# Minibinder variants against Sulfobacillus MinC

The target is the septum site-determining protein MinC from Sulfobacillus.

Target sequence: MERTPKADEAQALETDKPQPKKRRNKSKGLSKPEVSAPFVERMLDRQSGFDFEEEARRHPTLLIRRTLRSGQRVRFYGNVVVLGDVNPGAEITAGGDIVVMGWLRGLAHAGAEGDGQAIVAAFRLNPTQLRIGHVIGRAPDQGEAVLPDVPEVAEVRDGRLVIDRWQKSVLTAVESL

Starting binder: MKTKLIIDFTVDGEKNRVTFTHDDSDDVTEEEVESLAASFLIRVIRENPNIEDFSVELEVEEE

Co-folded model of the target and the binder:
Amino acid sequence: MERTPKADEAQALETDKPQPKKRRNKSKGLSKPEVSAPFVERMLDRQSGFDFEEEARRHPTLLIRRTLRSGQRVRFYGNVVVLGDVNPGAEITAGGDIVVMGWLRGLAHAGAEGDGQAIVAAFRLNPTQLRIGHVIGRAPDQGEAVLPDVPEVAEVRDGRLVIDRWQKSVLTAVESL
Amino acid sequence: MKTKLIIDFTVDGEKNRVTFTHDDSDDVTEEEVESLAASFLIRVIRENPNIEDFSVELEVEEE
Repeated sequence: MERTPKADEAQALETDKPQPKKRRNKSKGLSKPEVSAPFVERMLDRQSGFDFEEEARRHPTLLIRRTLRSGQRVRFYGNVVVLGDVNPGAEITAGGDIVVMGWLRGLAHAGAEGDGQAIVAAFRLNPTQLRIGHVIGRAPDQGEAVLPDVPEVAEVRDGRLVIDRWQKSVLTAVESL
Repeated sequence: MKTKLIIDFTVDGEKNRVTFTHDDSDDVTEEEVESLAASFLIRVIRENPNIEDFSVELEVEEE
């Protein structure tokens, strides 16, 4: 019995690509997005010749649907998205990007194989330590300075970590937690 | 059982909703659908610096 989702705090998430439950060549592919969204069509069309599904399979993203607490460590070769917070003492290491839909206060290492183009984004970016590729630093340009809860994105420019606003407008009400 | 991951966001004043749905009868696993949805989320973030009202919801329907 593996009670990983809730009680498995110190375990790194293993994604050695388990066999799908029962997979065969069916005509039915992935579920299509249900959207009346000219924006989404334009976004995909701007990438003319780009196969989003194939790209996502080559560089998969791990979705974590909970807050990571102290002592919990996540290591994944692709991208990592957290729907929740990353508390002090928690760690995420990703071969690609890291996105935290909450408060990032732990350690985050994006582009862990040396990809300096990786990003780290959070609704509130205040990590204990931030690494992108081979570049290490503390994230907060603002330190303890209070901004309106403004999402931020960290990236590497000219060998240094740079943090910019992720969104130009007010955060959603969700952040009020 | 059906699982929906719903991504809502506004860009340039236009509201968008993208839904990724998984049913136990699908050829793909729930993990594969979640991975695809999360990858889409990252792409939206990377390509839209003026994104607003961003939220993600998970909805599970039991039959």

All structures and binding outcomes here are computational predictions, and none has been measured.

Variant 1. The modeled complex suggests that R46N with E47T greatly loosens binding relative to the starting design, our first baseline. In the binder's helix, R46 forms a salt bridge with target D97, hydrogen-bonds to the Q117 backbone and lies against I119, while E47 only grazes the target. The variant has no reliable pose. Losing arginine's charge and reach is the likelier cause, though the substitutions are not separated.

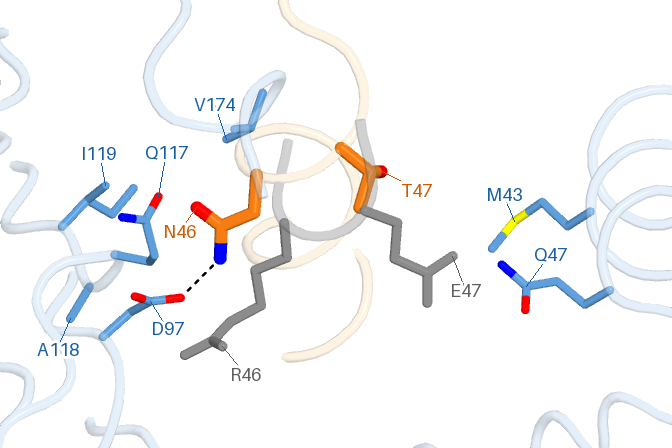
R46N and E47T near target D97, Q117, I119, M43 and Q47, with old side chains gray, new ones orange and target residues blue. Each close-up shows one of several predicted models, with close polar atoms joined by dashes; the discussion ignores those that don't recur across predictions.

Variant 2. Following R43L and F54Y, the binder is predicted to bind far less tightly. Helix residue R43 hydrogen-bonds to target Q47 and rests on F50 and F52, while F54, in the third strand, meets target M101 and W166. Leucine cannot make that hydrogen bond, and tyrosine brings a hydroxyl to a hydrophobic patch. Either could explain the lack of a dependable pose.

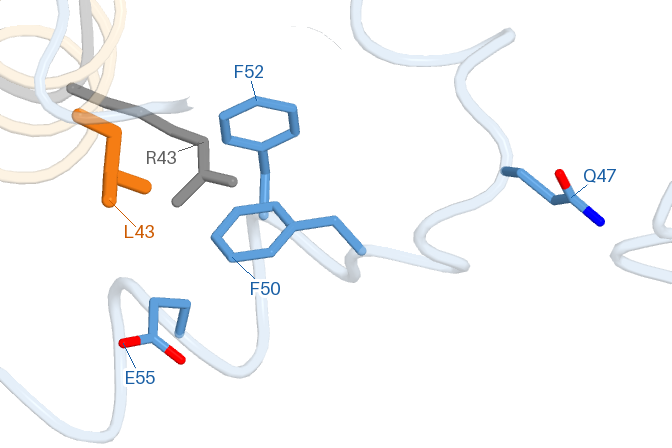
R43L beside target Q47, F50, F52 and E55.

Variant 3. Swapped into the baseline, L5V and E47D leave predicted binding essentially unaltered. L5, in the first strand, brushes target L63, and E47 brushes target M43 and Q47. Neither shorter replacement keeps a consistent contact, so these marginal interactions appear dispensable. The baseline stays.

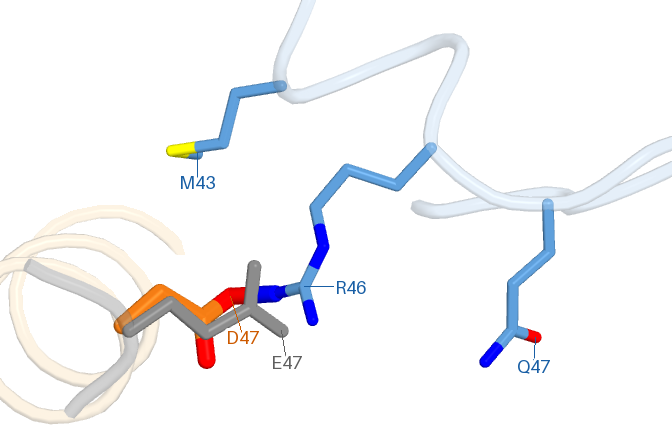
E47D near target M43, R46 and Q47.

Variant 4. With I42T, binding would probably be severely compromised. I42 extends from the binder's helix onto target N79, V81 and D97, and with threonine the model finds no convincing pose. The smaller size, the added hydroxyl or both may be responsible.

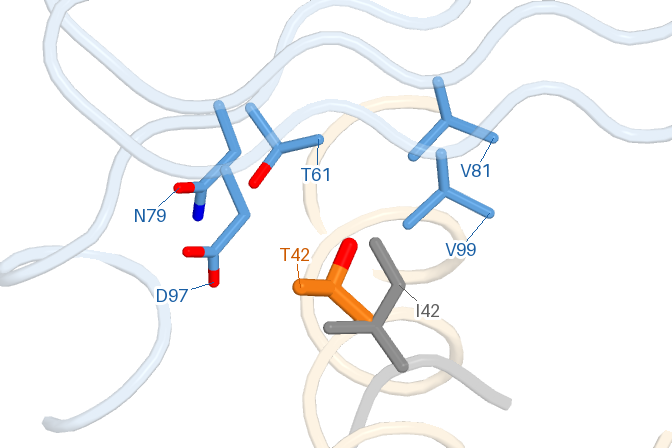
I42T among target T61, N79, V81, D97 and V99.

Variant 5. After I42V, the binder shows rough parity with the baseline in computed affinity. Valine keeps target N79 and D97 but loses V81, and the pose shifts. Since valine and threonine have nearly the same shape, the trouble in variant 4 is probably polarity more than size. The baseline keeps I42.

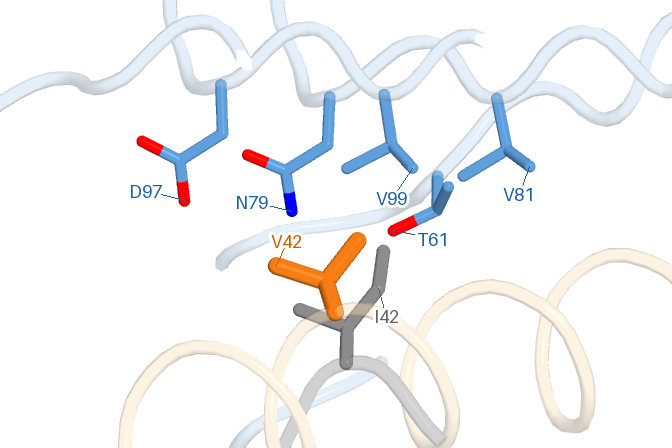
I42V with target T61, N79, V81, D97 and V99.

Variant 6. Where A38N and F54L are made together, predicted affinity falls sharply. Helix residue A38 sits against target T61, L63 and V81, and F54 against target M101 and W166. No trustworthy pose emerges. Asparagine may be too large and polar for the alanine's site, but this pair alone cannot assign the blame.

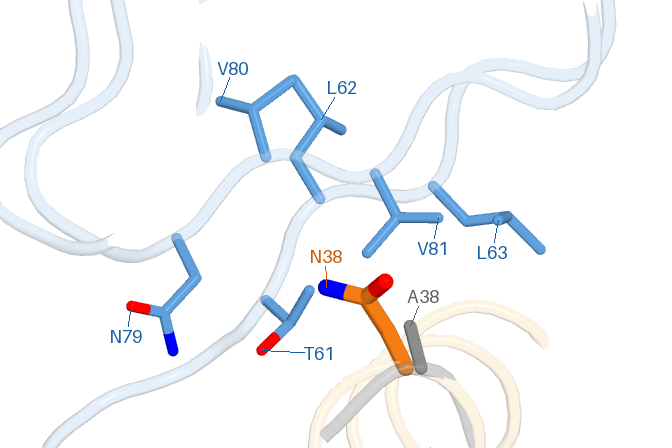
A38N, overlaid on the earlier design's pose, near target T61, L63 and V81.

Variant 7. The modeled complex suggests that N48V tightens binding. Both residues, in the loop after the binder's helix, lie against target F39, and a hydrophobic valine plausibly suits the aromatic ring better than an amide does. Elsewhere, binder V56 picks up target M101, while binder V44 loses target M43. N48V enters the baseline.

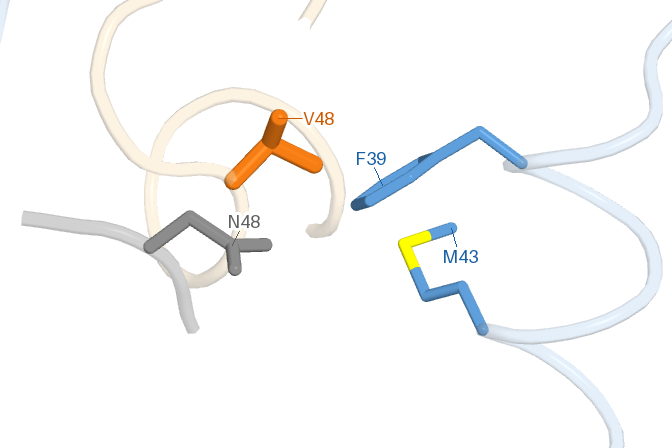
N48V beside target F39 and M43.

Variant 8. Following F54L alone, the binder is expected to bind more tightly. Leucine retains both of phenylalanine's target partners, M101 and W166. Binder L5 gains target L63 and binder F9 gains target F39, while binder E34 stops packing against target R65. The smaller side chain may let the binder settle better. F54L is carried forward, and the result points to A38N as the likely problem in variant 6.

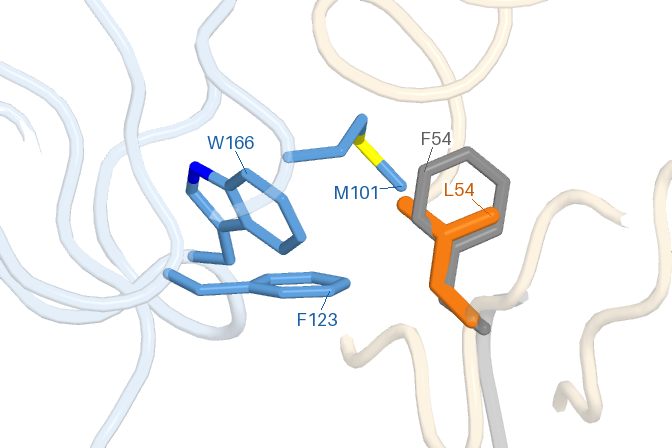
F54L near target M101, F123 and W166.

Variant 9. Swapped into the baseline, V18I and I51D boost predicted binding. In the second strand, V18 touches target P33 and V40, whereas isoleucine keeps only P33. Loop residue I51 skims target Q167, and aspartate has no stable contact. The pose shifts: binder E14 reaches target P38, and binder N16 and E47 hydrogen-bond to the target's F39 backbone and Q47, respectively. Some packing is lost, including binder L54 against target W166. The gain may come from this rearrangement, and neither substitution can be credited alone. Both are kept.

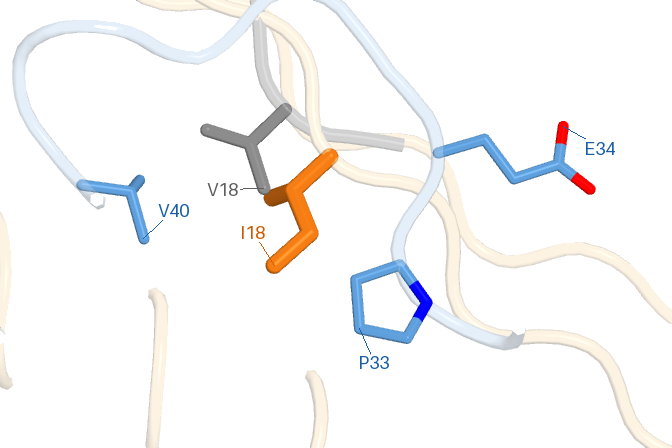
V18I beside target P33, E34 and V40.

Variant 10. With R17S, binding would probably be about the same. This second-strand residue hydrogen-bonds to target S36 backbone to backbone, which serine does as well as arginine, so the side chain seems to matter little. The bond from binder E47 to target Q47 disappears without evident cost. R17 stays.

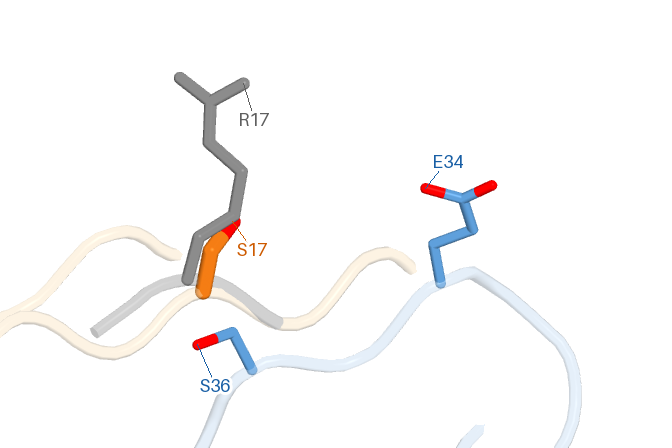
R17S next to target E34 and S36.

Variant 11. After R46D and E62M, the binder shows a large loss in predicted affinity. Each removes a salt bridge: binder R46 pairs with target D97, and binder E62, in the third strand, with target R65. Aspartate would also bring a like charge toward D97. The variant has no credible pose. Together with variant 1 this implicates R46, although it is never changed alone.

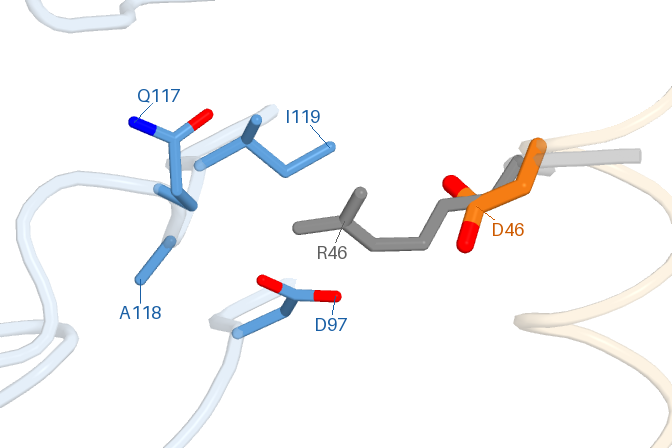
R46D near target D97, Q117, A118 and I119.

Variant 12. Where A38F is made, modeled affinity drops steeply. Alanine's methyl group fits against target T61, L63 and V81, and with phenylalanine there is no reliable pose. Both a polar and a hydrophobic enlargement have now fared badly here, which suggests a lack of room between the helix and the target's strands.

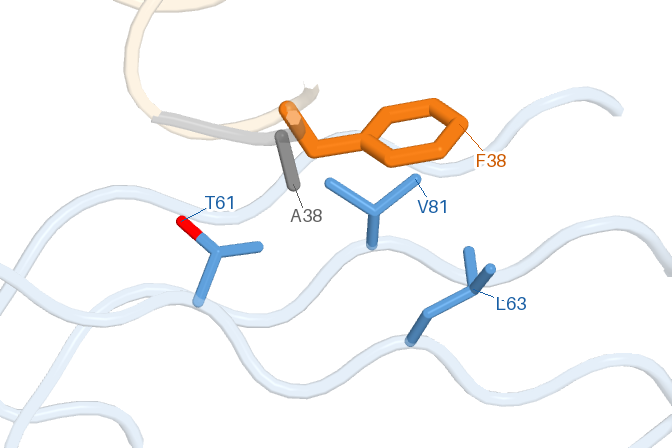
A38F facing target T61, L63 and V81.

Variant 13. The modeled complex suggests that F9L makes little difference to binding. F9, in the first strand, covers target F39 and V40, while leucine reaches only F39. Binder E14 loses target P38 and a salt bridge with target R42, and binder N16 loses its bond to the F39 backbone. New contacts may compensate, including binder F40 with target L44 and binder N50 with target W166. The baseline keeps F9.

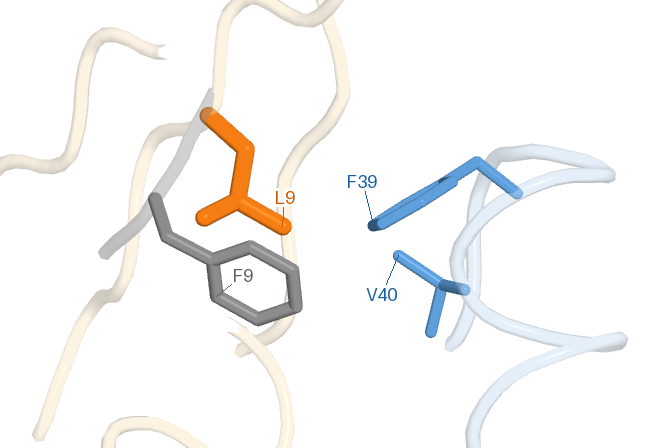
F9L beside target F39 and V40.

Variant 14. Following T19I and L58M, the binder is predicted to bind more tightly. T19, in the second strand, only grazes target P33 and E34, whereas isoleucine packs against E34 and makes a backbone-to-backbone hydrogen bond with it. In the third strand, M58 meets target L63 and L83 just as leucine does. Isoleucine favors strands and may steady the pairing, but the two effects are not separated. Both substitutions join the baseline.

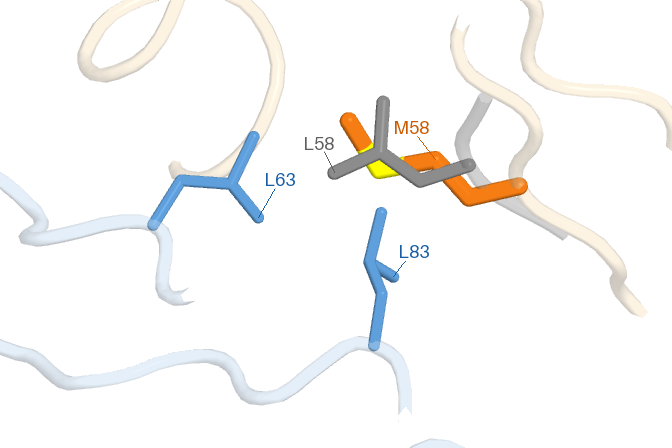
L58M near target L63 and L83.

Variant 15. Swapped into the baseline, S35Y badly impairs predicted binding. S35, in the binder's helix, hydrogen-bonds to the backbone of target T61, and the tyrosine variant has no dependable pose. Tyrosine also carries a hydroxyl, but on a bulky ring that probably cannot fit where the helix comes so close.

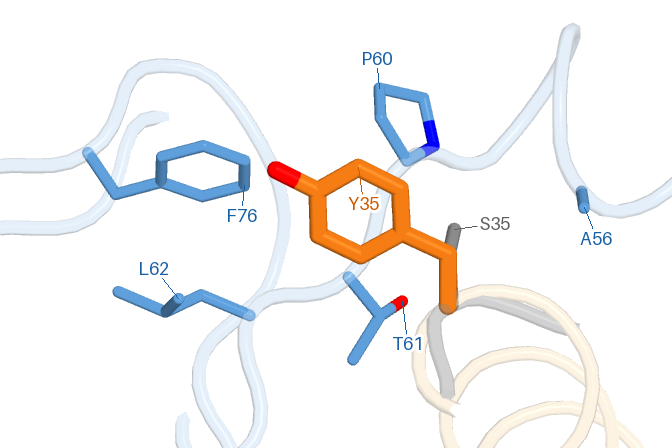
S35Y near target A56, P60, T61, L62 and F76.

Variant 16. With D51S, binding would probably be weakened. In this loop, aspartate lightly touches target K168 and serine lightly touches target Q167, so direct contacts explain little. Binder E14 loses target P38 and R42, and binder N16 its backbone bond, while packing against target V40 and L63 returns. This partly reverses the changes of variant 9, hinting that aspartate favors that arrangement, perhaps through its charge near K168. D51 stays.

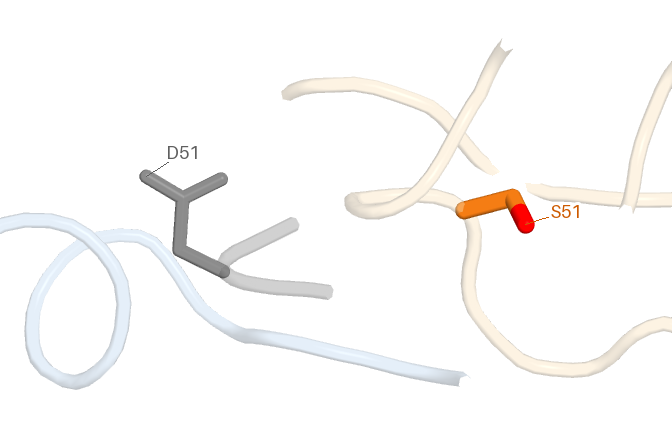
D51S, with the old binder overlaid on the new pose and no target residue close enough to draw.

The best design is variant 14, which carries V18I, T19I, N48V, I51D, F54L and L58M. It is predicted to bind far better than the starting design, and its interface is modeled with confidence.

Final binder: MKTKLIIDFTVDGEKNRIIFTHDDSDDVTEEEVESLAASFLIRVIREVPNDEDLSVEMEVEEE

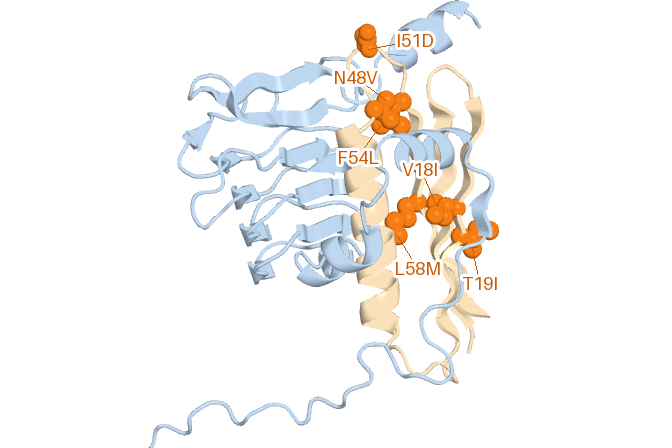
The final complex, with the target pale blue, the binder pale orange and side chains that differ from the start as orange spheres.

The predictions favor a binder whose helix lies close against the target's strands. That calls for a small hydrogen-bonding residue at binder position 35 for the target T61 backbone, alanine at 38 against target T61, L63 and V81, and isoleucine or valine at 42 by target N79 and D97. Arginine is worth keeping at binder positions 46, opposite target D97, and 43, by target Q47 and F50, though both rest on evidence from paired substitutions.

Around the helix, the models favor hydrophobic binder residues: valine at 48 and phenylalanine or leucine at 9 for target F39, and methionine or leucine at 58 for target L63 and L83. Leucine is preferred to phenylalanine at binder position 54, and aspartate to serine at 51, although neither makes a firm contact in the final model. Binder positions 17 and 19 pair through their backbones with target S36 and E34, and positions 5, 17 and 47 tolerate the replacements tried.

The changes to avoid in the binder, on these predictions, are bulk at 35 or 38, a polar side chain at 42 and, probably, loss of the positive charge at 46.